# Designing a minibinder against an XRE family regulator

The target is an XRE family transcriptional regulator from Capnocytophaga.

Target sequence: MIQAHTIQVNLKPEIIAQIDDTAIAHLHIKTSENTSTLKKWMRYGSEKLTHYSFLIALSEVFSLPVEELVEVHRS

Starting binder sequence: SRALLASIEEKIDIIERLAGQAGPDDPAMKDELSRYVEMLQHEMVIFAVEAEDDPELRRDLRKATARYLRVHAFAMRKLQ

Every structure and binding outcome here is a computed prediction, with no laboratory measurement behind it.

## The surface around target His51 and Tyr52

What happens when binder Glu38, on helix 2, becomes Asn? The glutamate sits close to another negative charge, target Glu47. The mutation is predicted to be neutral, and the starting design remains the parent sequence, the one on which each step is made. Asn38 only grazes target His51, and the repulsion it removes apparently costs little.

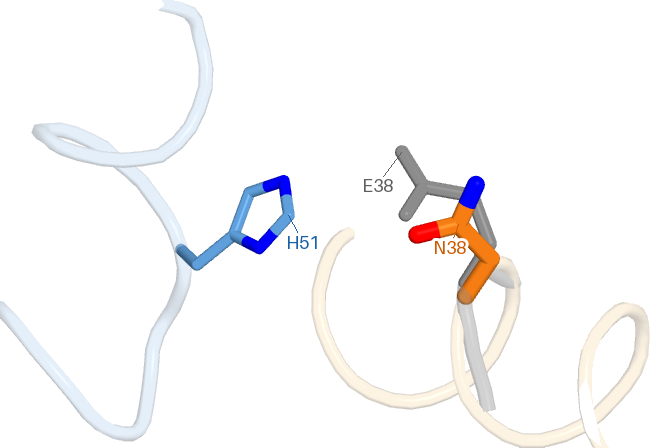
Binder Glu38 to Asn beside target His51, with the old side chain in gray, the new one in orange and the target in blue. Here and below, any dashes link polar atoms that lie close in one sampled model; the text follows the consensus of the predictions, so the two can differ.

How about binder Met44 to Val, further along helix 2, where the methionine rests against target Tyr52? Computed binding goes down sharply, so Met44 stays. The variant cannot be placed on the target with confidence. A short, branched valine probably lacks the reach to cover the tyrosine ring.

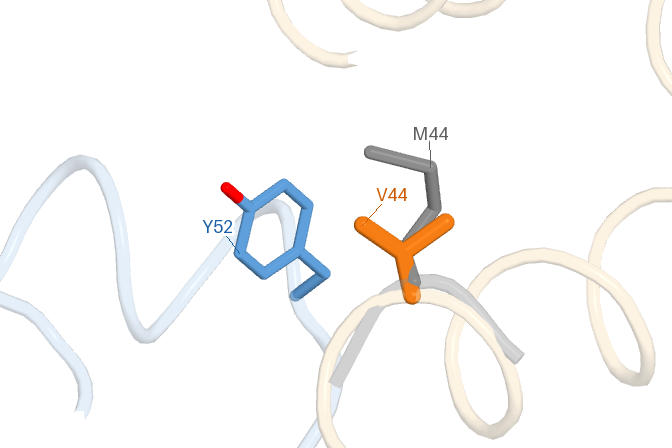
Binder Met44 to Val, shown with target Tyr52.

On helix 3, binder Leu61 just brushes the same target Tyr52, so what does Leu61 to Phe do? It ranks worse and is set aside. There is no reliable model of the complex to explain why, though the larger ring may crowd the tyrosine or disturb the binder's own packing.

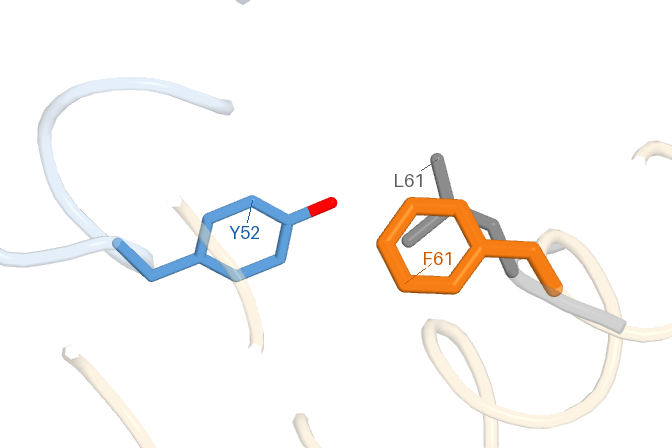
Binder Leu61 to Phe near target Tyr52.

Binder Val45, on helix 2, nestles against target Val9, Tyr52 and Leu55. What would you expect from Val45 to Trp? The variant is predicted to bind far worse, and it finds no convincing position on the target. Both side chains are hydrophobic, which points to size: a site that suits valine probably has no room for an indole ring.

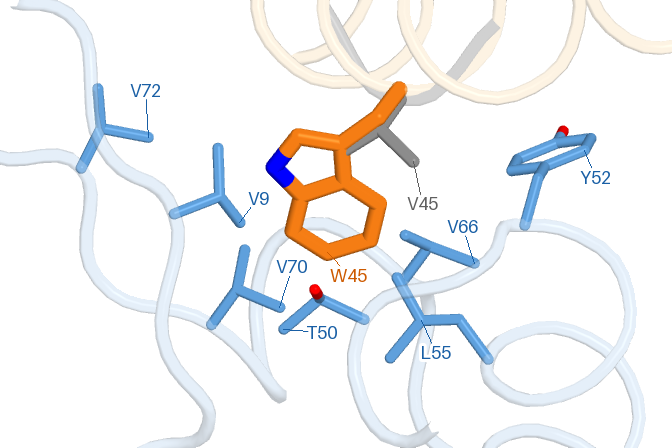
Binder Val45 to Trp, overlaid on the parent's pose among target residues including Val9, Tyr52, Leu55 and Val66.

Back at binder Met44, which lies against target Tyr52, how does Met44 to Phe fare? It ranks worse than the parent sequence, though the loss is smaller than with valine. Its binding geometry is uncertain. Phenylalanine may supply some of the hydrophobic reach that valine lacks while being too rigid to fit as methionine does.

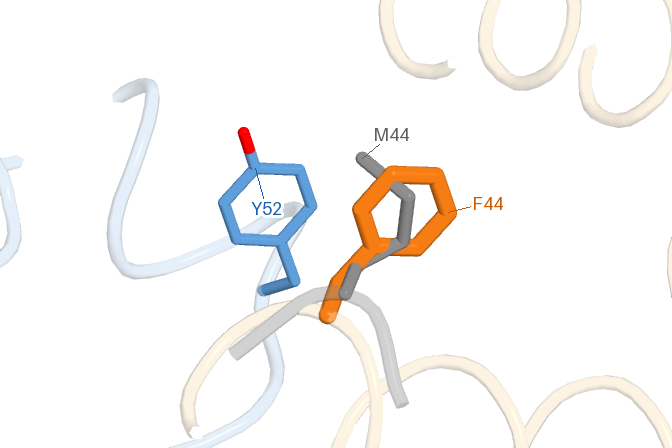
Binder Met44 to Phe next to target Tyr52.

Binder Gln41, on helix 2, leans on target His51 and hydrogen bonds to the backbone of target Tyr52. What follows from Gln41 to Leu? The mutation is predicted to be strongly deleterious, and no dependable arrangement of the two chains emerges. Leucine's side chain cannot hydrogen bond, so it probably leaves a target backbone group covered and without a partner.

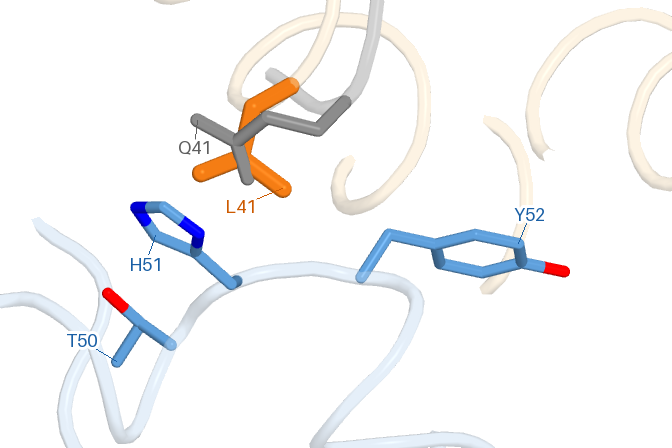
Binder Gln41 to Leu with target Thr50, His51 and Tyr52.

And binder Val45 to Lys, where the valine meets target Val9, Tyr52 and Leu55? This step ranks far worse, so the valine stays. The model gives no trustworthy placement, but lysine would bring extra length and a charge into a largely nonpolar site. Together with the tryptophan result, this suggests a need for a compact hydrophobic side chain.

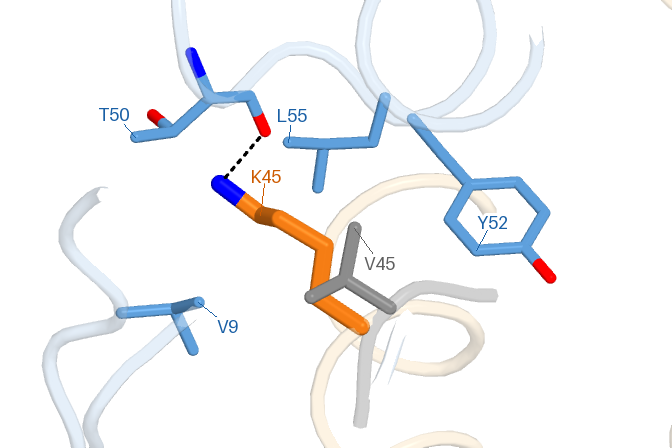
Binder Val45 to Lys among target Val9, Thr50, Tyr52 and Leu55.

What does binder Met44 to Lys do, given the methionine's contact with target Tyr52? Computed binding goes down steeply, and the parent sequence is unchanged. The complex is too uncertain to read contacts from. Lysine is long and flexible like methionine, so its charged tip is the likely problem.

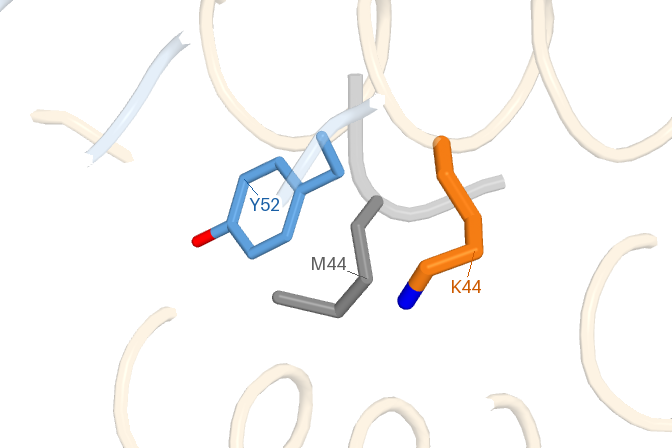
Binder Met44 to Lys alongside target Tyr52.

## The end of helix 2 and target Val66 to Arg74

Binder Glu50 has no consistent contact with the target. What comes of Glu50 to Asp, which keeps the charge and shortens the side chain by a carbon? The variant is predicted to bind better and becomes the parent sequence.

Asp50 itself only skims target Arg74. Elsewhere, binder Ile46 now packs against target Ile7, and binder Val49 against target Glu67. The benefit may therefore come partly from a closer seating of this stretch of helix.

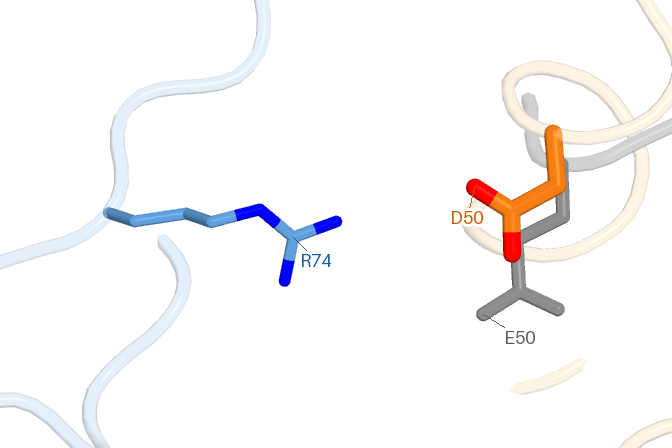
Binder Glu50 to Asp near target Arg74.

Binder Ala48 sets its methyl group against target Val66, so how does Ala48 to His compare? It ranks worse, and alanine is retained. His48 hydrogen bonds to target Tyr52 and Glu67 and contacts target Tyr52 and Val66. However, binder Val49 loses its contact with target Glu67, and binder Glu52 ends up near that same negative charge. Making room for histidine seems to cost its neighbours more than the new bonds repay.

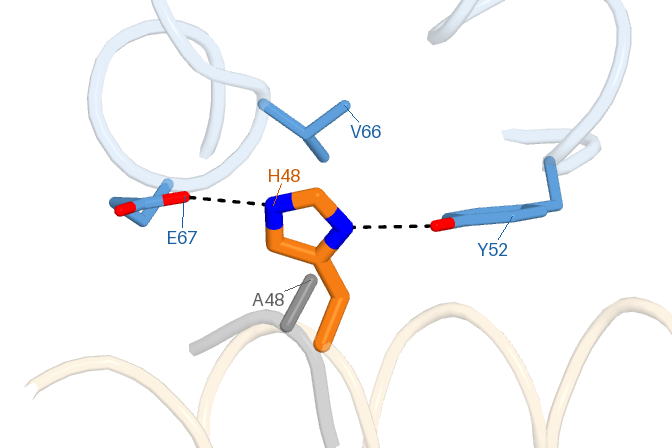
Binder Ala48 to His with target Tyr52, Val66 and Glu67.

Binder Glu52 rests on target Glu67 and lies near the like charge of target Glu68. What is the effect of Glu52 to Arg? Computed binding goes up, and Arg52 joins Asp50 in the parent sequence.

The arginine still rests on target Glu67. Binder Tyr68 gains a hydrogen bond to target Ser53, while binder Ala48 eases away from target Val66. Arg52 shows no salt bridge, so the likely gain is more general: a positive charge replaces a negative one beside an acidic patch.

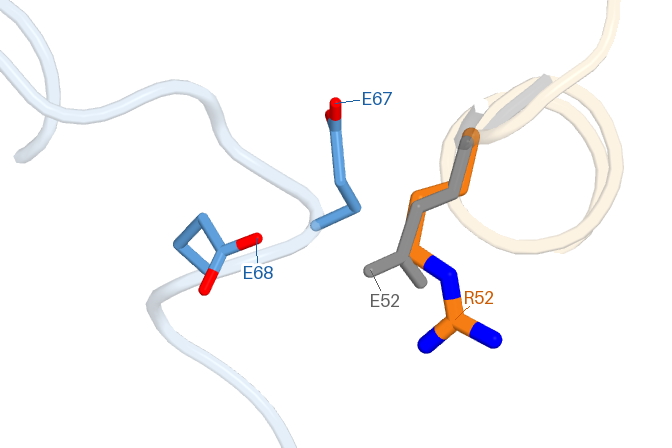
Binder Glu52 to Arg beside target Glu67 and Glu68.

In this parent sequence, binder Asp50 forms a salt bridge with target Arg74. Where does Asp50 to Pro land? It ranks far worse and is not kept. Pro50 makes no lasting contact with the target, binder Val49 comes off target Glu67, and binder Tyr68 loses its hydrogen bond to target Ser53.

A new hydrogen bond from binder Glu38 to target His51 and a salt bridge from binder Arg52 to target Glu68 do not compensate. Besides removing the charge, proline probably distorts helix 2, since its backbone cannot donate a helical hydrogen bond.

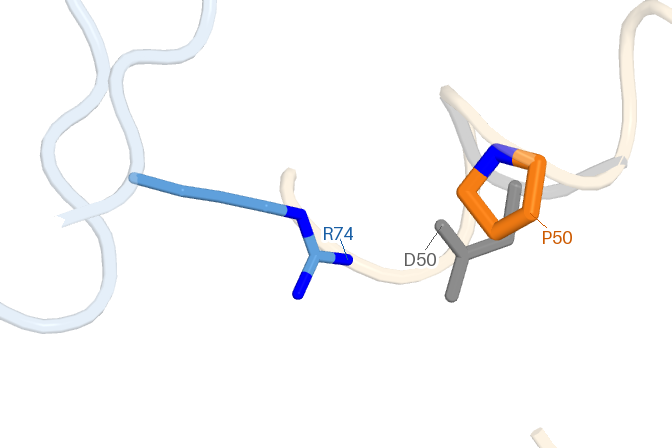
Binder Asp50 to Pro, shown with target Arg74.

## Helices 2 and 3 across target His51 to Ile56

Binder Met44 still lies against target Tyr52, so what about Met44 to Glu? The mutation is predicted to be deleterious, and methionine stays. Glu44 keeps the tyrosine contact, and binder Gln41 gains hydrogen bonds to the backbone and side chain of target Ser53, but binder Tyr68 loses its hold on that serine. Since valine, phenylalanine, lysine and glutamate all fall short, this site appears to favor a side chain that is at once long, flexible and uncharged.

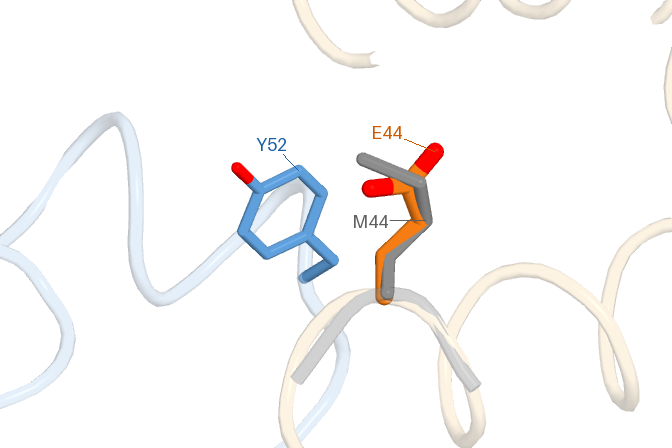
Binder Met44 to Glu next to target Tyr52.

Binder Glu38 now makes only glancing contact with target His51. What if its side chain is removed, with Glu38 to Gly? Computed binding is about the same, and the parent sequence keeps its glutamate. Gly38 has no persistent partner on the target. As with asparagine, the result suggests that this position contributes little.

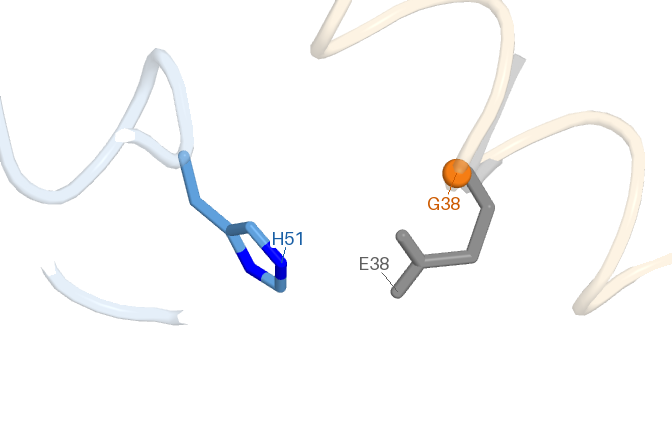
Binder Glu38 to Gly near target His51.

On helix 3, binder Tyr68 packs against target Tyr52 and Ser53 and hydrogen bonds to the serine. How does Tyr68 to Gln turn out? It is predicted to be neutral and is not carried forward. Gln68 scarcely reaches target Tyr52, and binder Val45 loses touch with target Val9. Meanwhile, binder Gln41 picks up hydrogen bonds to the backbone and side chain of target Ser53, which may offset the lost packing.

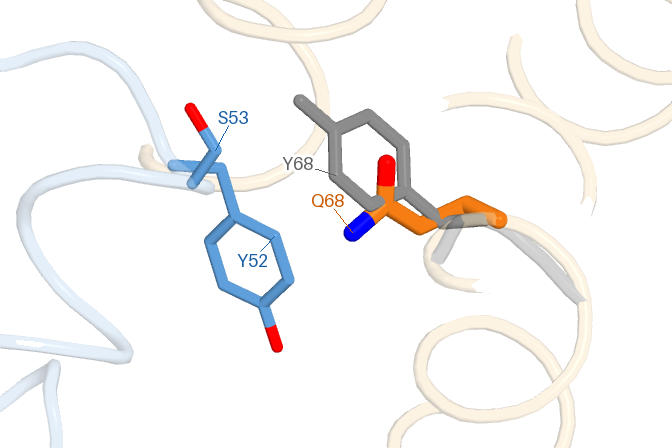
Binder Tyr68 to Gln with target Tyr52 and Ser53.

What do you expect of binder Ala48 to Ile, now that the alanine lightly touches target Tyr52, Val66 and Glu67? The variant is predicted to bind far worse, so Ala48 remains. No well-defined complex emerges. With histidine also ranking worse, the likely lesson is that the chains pass too closely here for a bulky side chain.

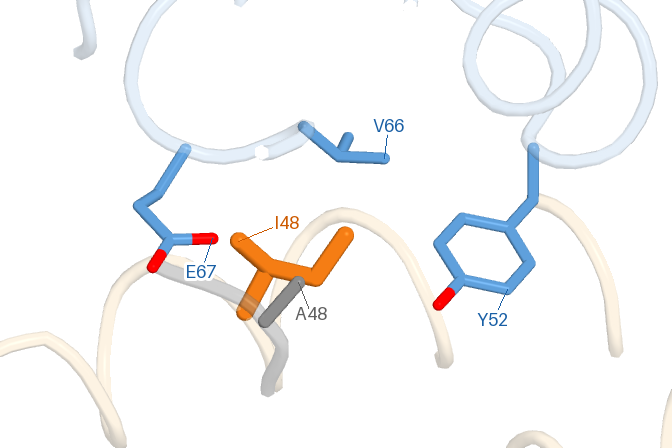
Binder Ala48 to Ile among target Tyr52, Val66 and Glu67.

Binder Tyr68 still contacts target Tyr52 and Ser53, with a hydrogen bond to the latter. What does Tyr68 to Phe, which removes only the hydroxyl, do? The mutation is predicted to be beneficial and enters the parent sequence.

Phe68 keeps the packing and extends it to target Ile56. Binder Gln41 now hydrogen bonds to the backbone and side chain of target Ser53, and binder His72 settles against that serine. The Gln68 variant gains the same Gln41 bonds without ranking better, so the advantage plausibly lies in having those bonds together with a well-packed ring.

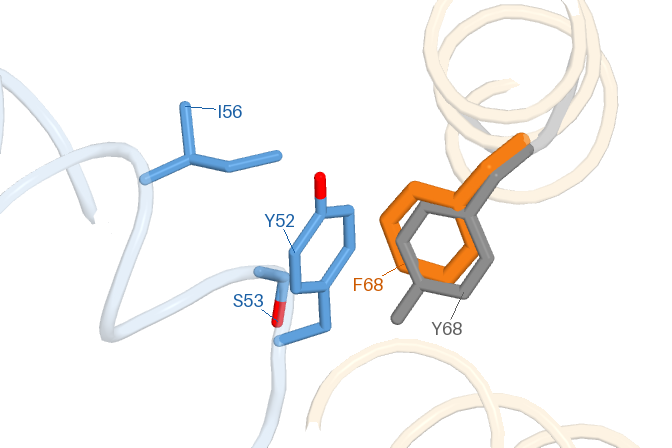
Binder Tyr68 to Phe with target Tyr52, Ser53 and Ile56.

Binder His42, on helix 2, has no regular partner on the target, so what does His42 to Arg bring? It ranks about the same, and the parent sequence stands. Arg42 forms no stable contact either, which suggests that this position lies outside the working interface.

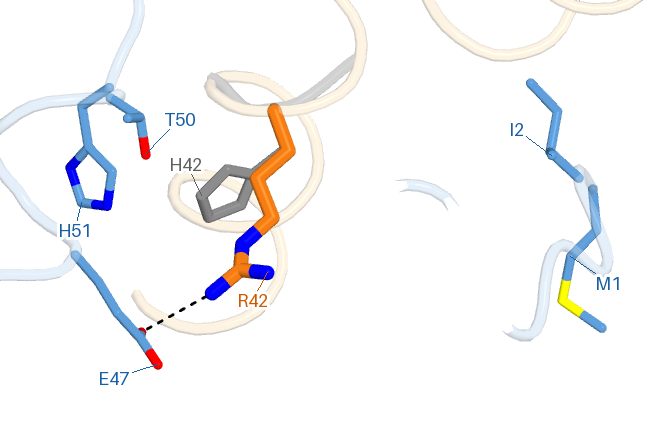
Binder His42 to Arg, drawn with target Met1, Ile2, Glu47, Thr50 and His51.

## The interface as a whole

The best design carries Glu50 to Asp, Glu52 to Arg and Tyr68 to Phe. It is predicted to bind far better than the starting design, and its interface is modelled with confidence.

Final binder sequence: SRALLASIEEKIDIIERLAGQAGPDDPAMKDELSRYVEMLQHEMVIFAVDARDDPELRRDLRKATARFLRVHAFAMRKLQ

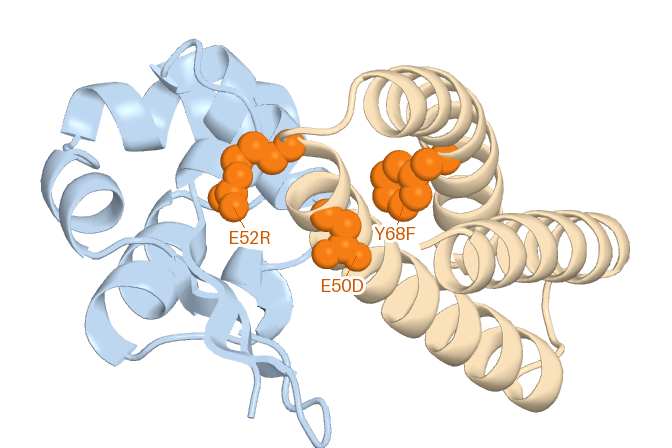
The whole final complex, with the target in pale blue, the binder in pale orange and the side chains that differ from the start as orange spheres.

So what does this target want? The predictions favor a binder that surrounds target Tyr52. On binder helix 2, that means a flexible, uncharged Met44, a compact hydrophobic Val45 that also meets target Leu55, and a Gln41 that hydrogen bonds to the target backbone at Tyr52 and Ser53. On helix 3, they favor the nonpolar ring of Phe68, spanning target Tyr52, Ser53 and Ile56. Binder Thr65 hydrogen bonds to target Tyr52, while binder Leu69 and His72 contact target Ile56 and Ser53 respectively, though no step tests these positions.

Toward the end of helix 2, the predictions favor complementary charges, with binder Asp50 by target Arg74 and binder Arg52 by target Glu67 and Glu68. Nearby, binder Ile46 meets target Ile7, and binder Val49 meets target Glu67 and Val72.

Binder positions 38 and 42 tolerate the mutations tried. The changes to avoid in the binder, as far as the predictions go, are added bulk at 45, 48 or 61, charge at 44 or 45, a short or rigid replacement for Met44, loss of hydrogen bonding at 41, and proline at 50.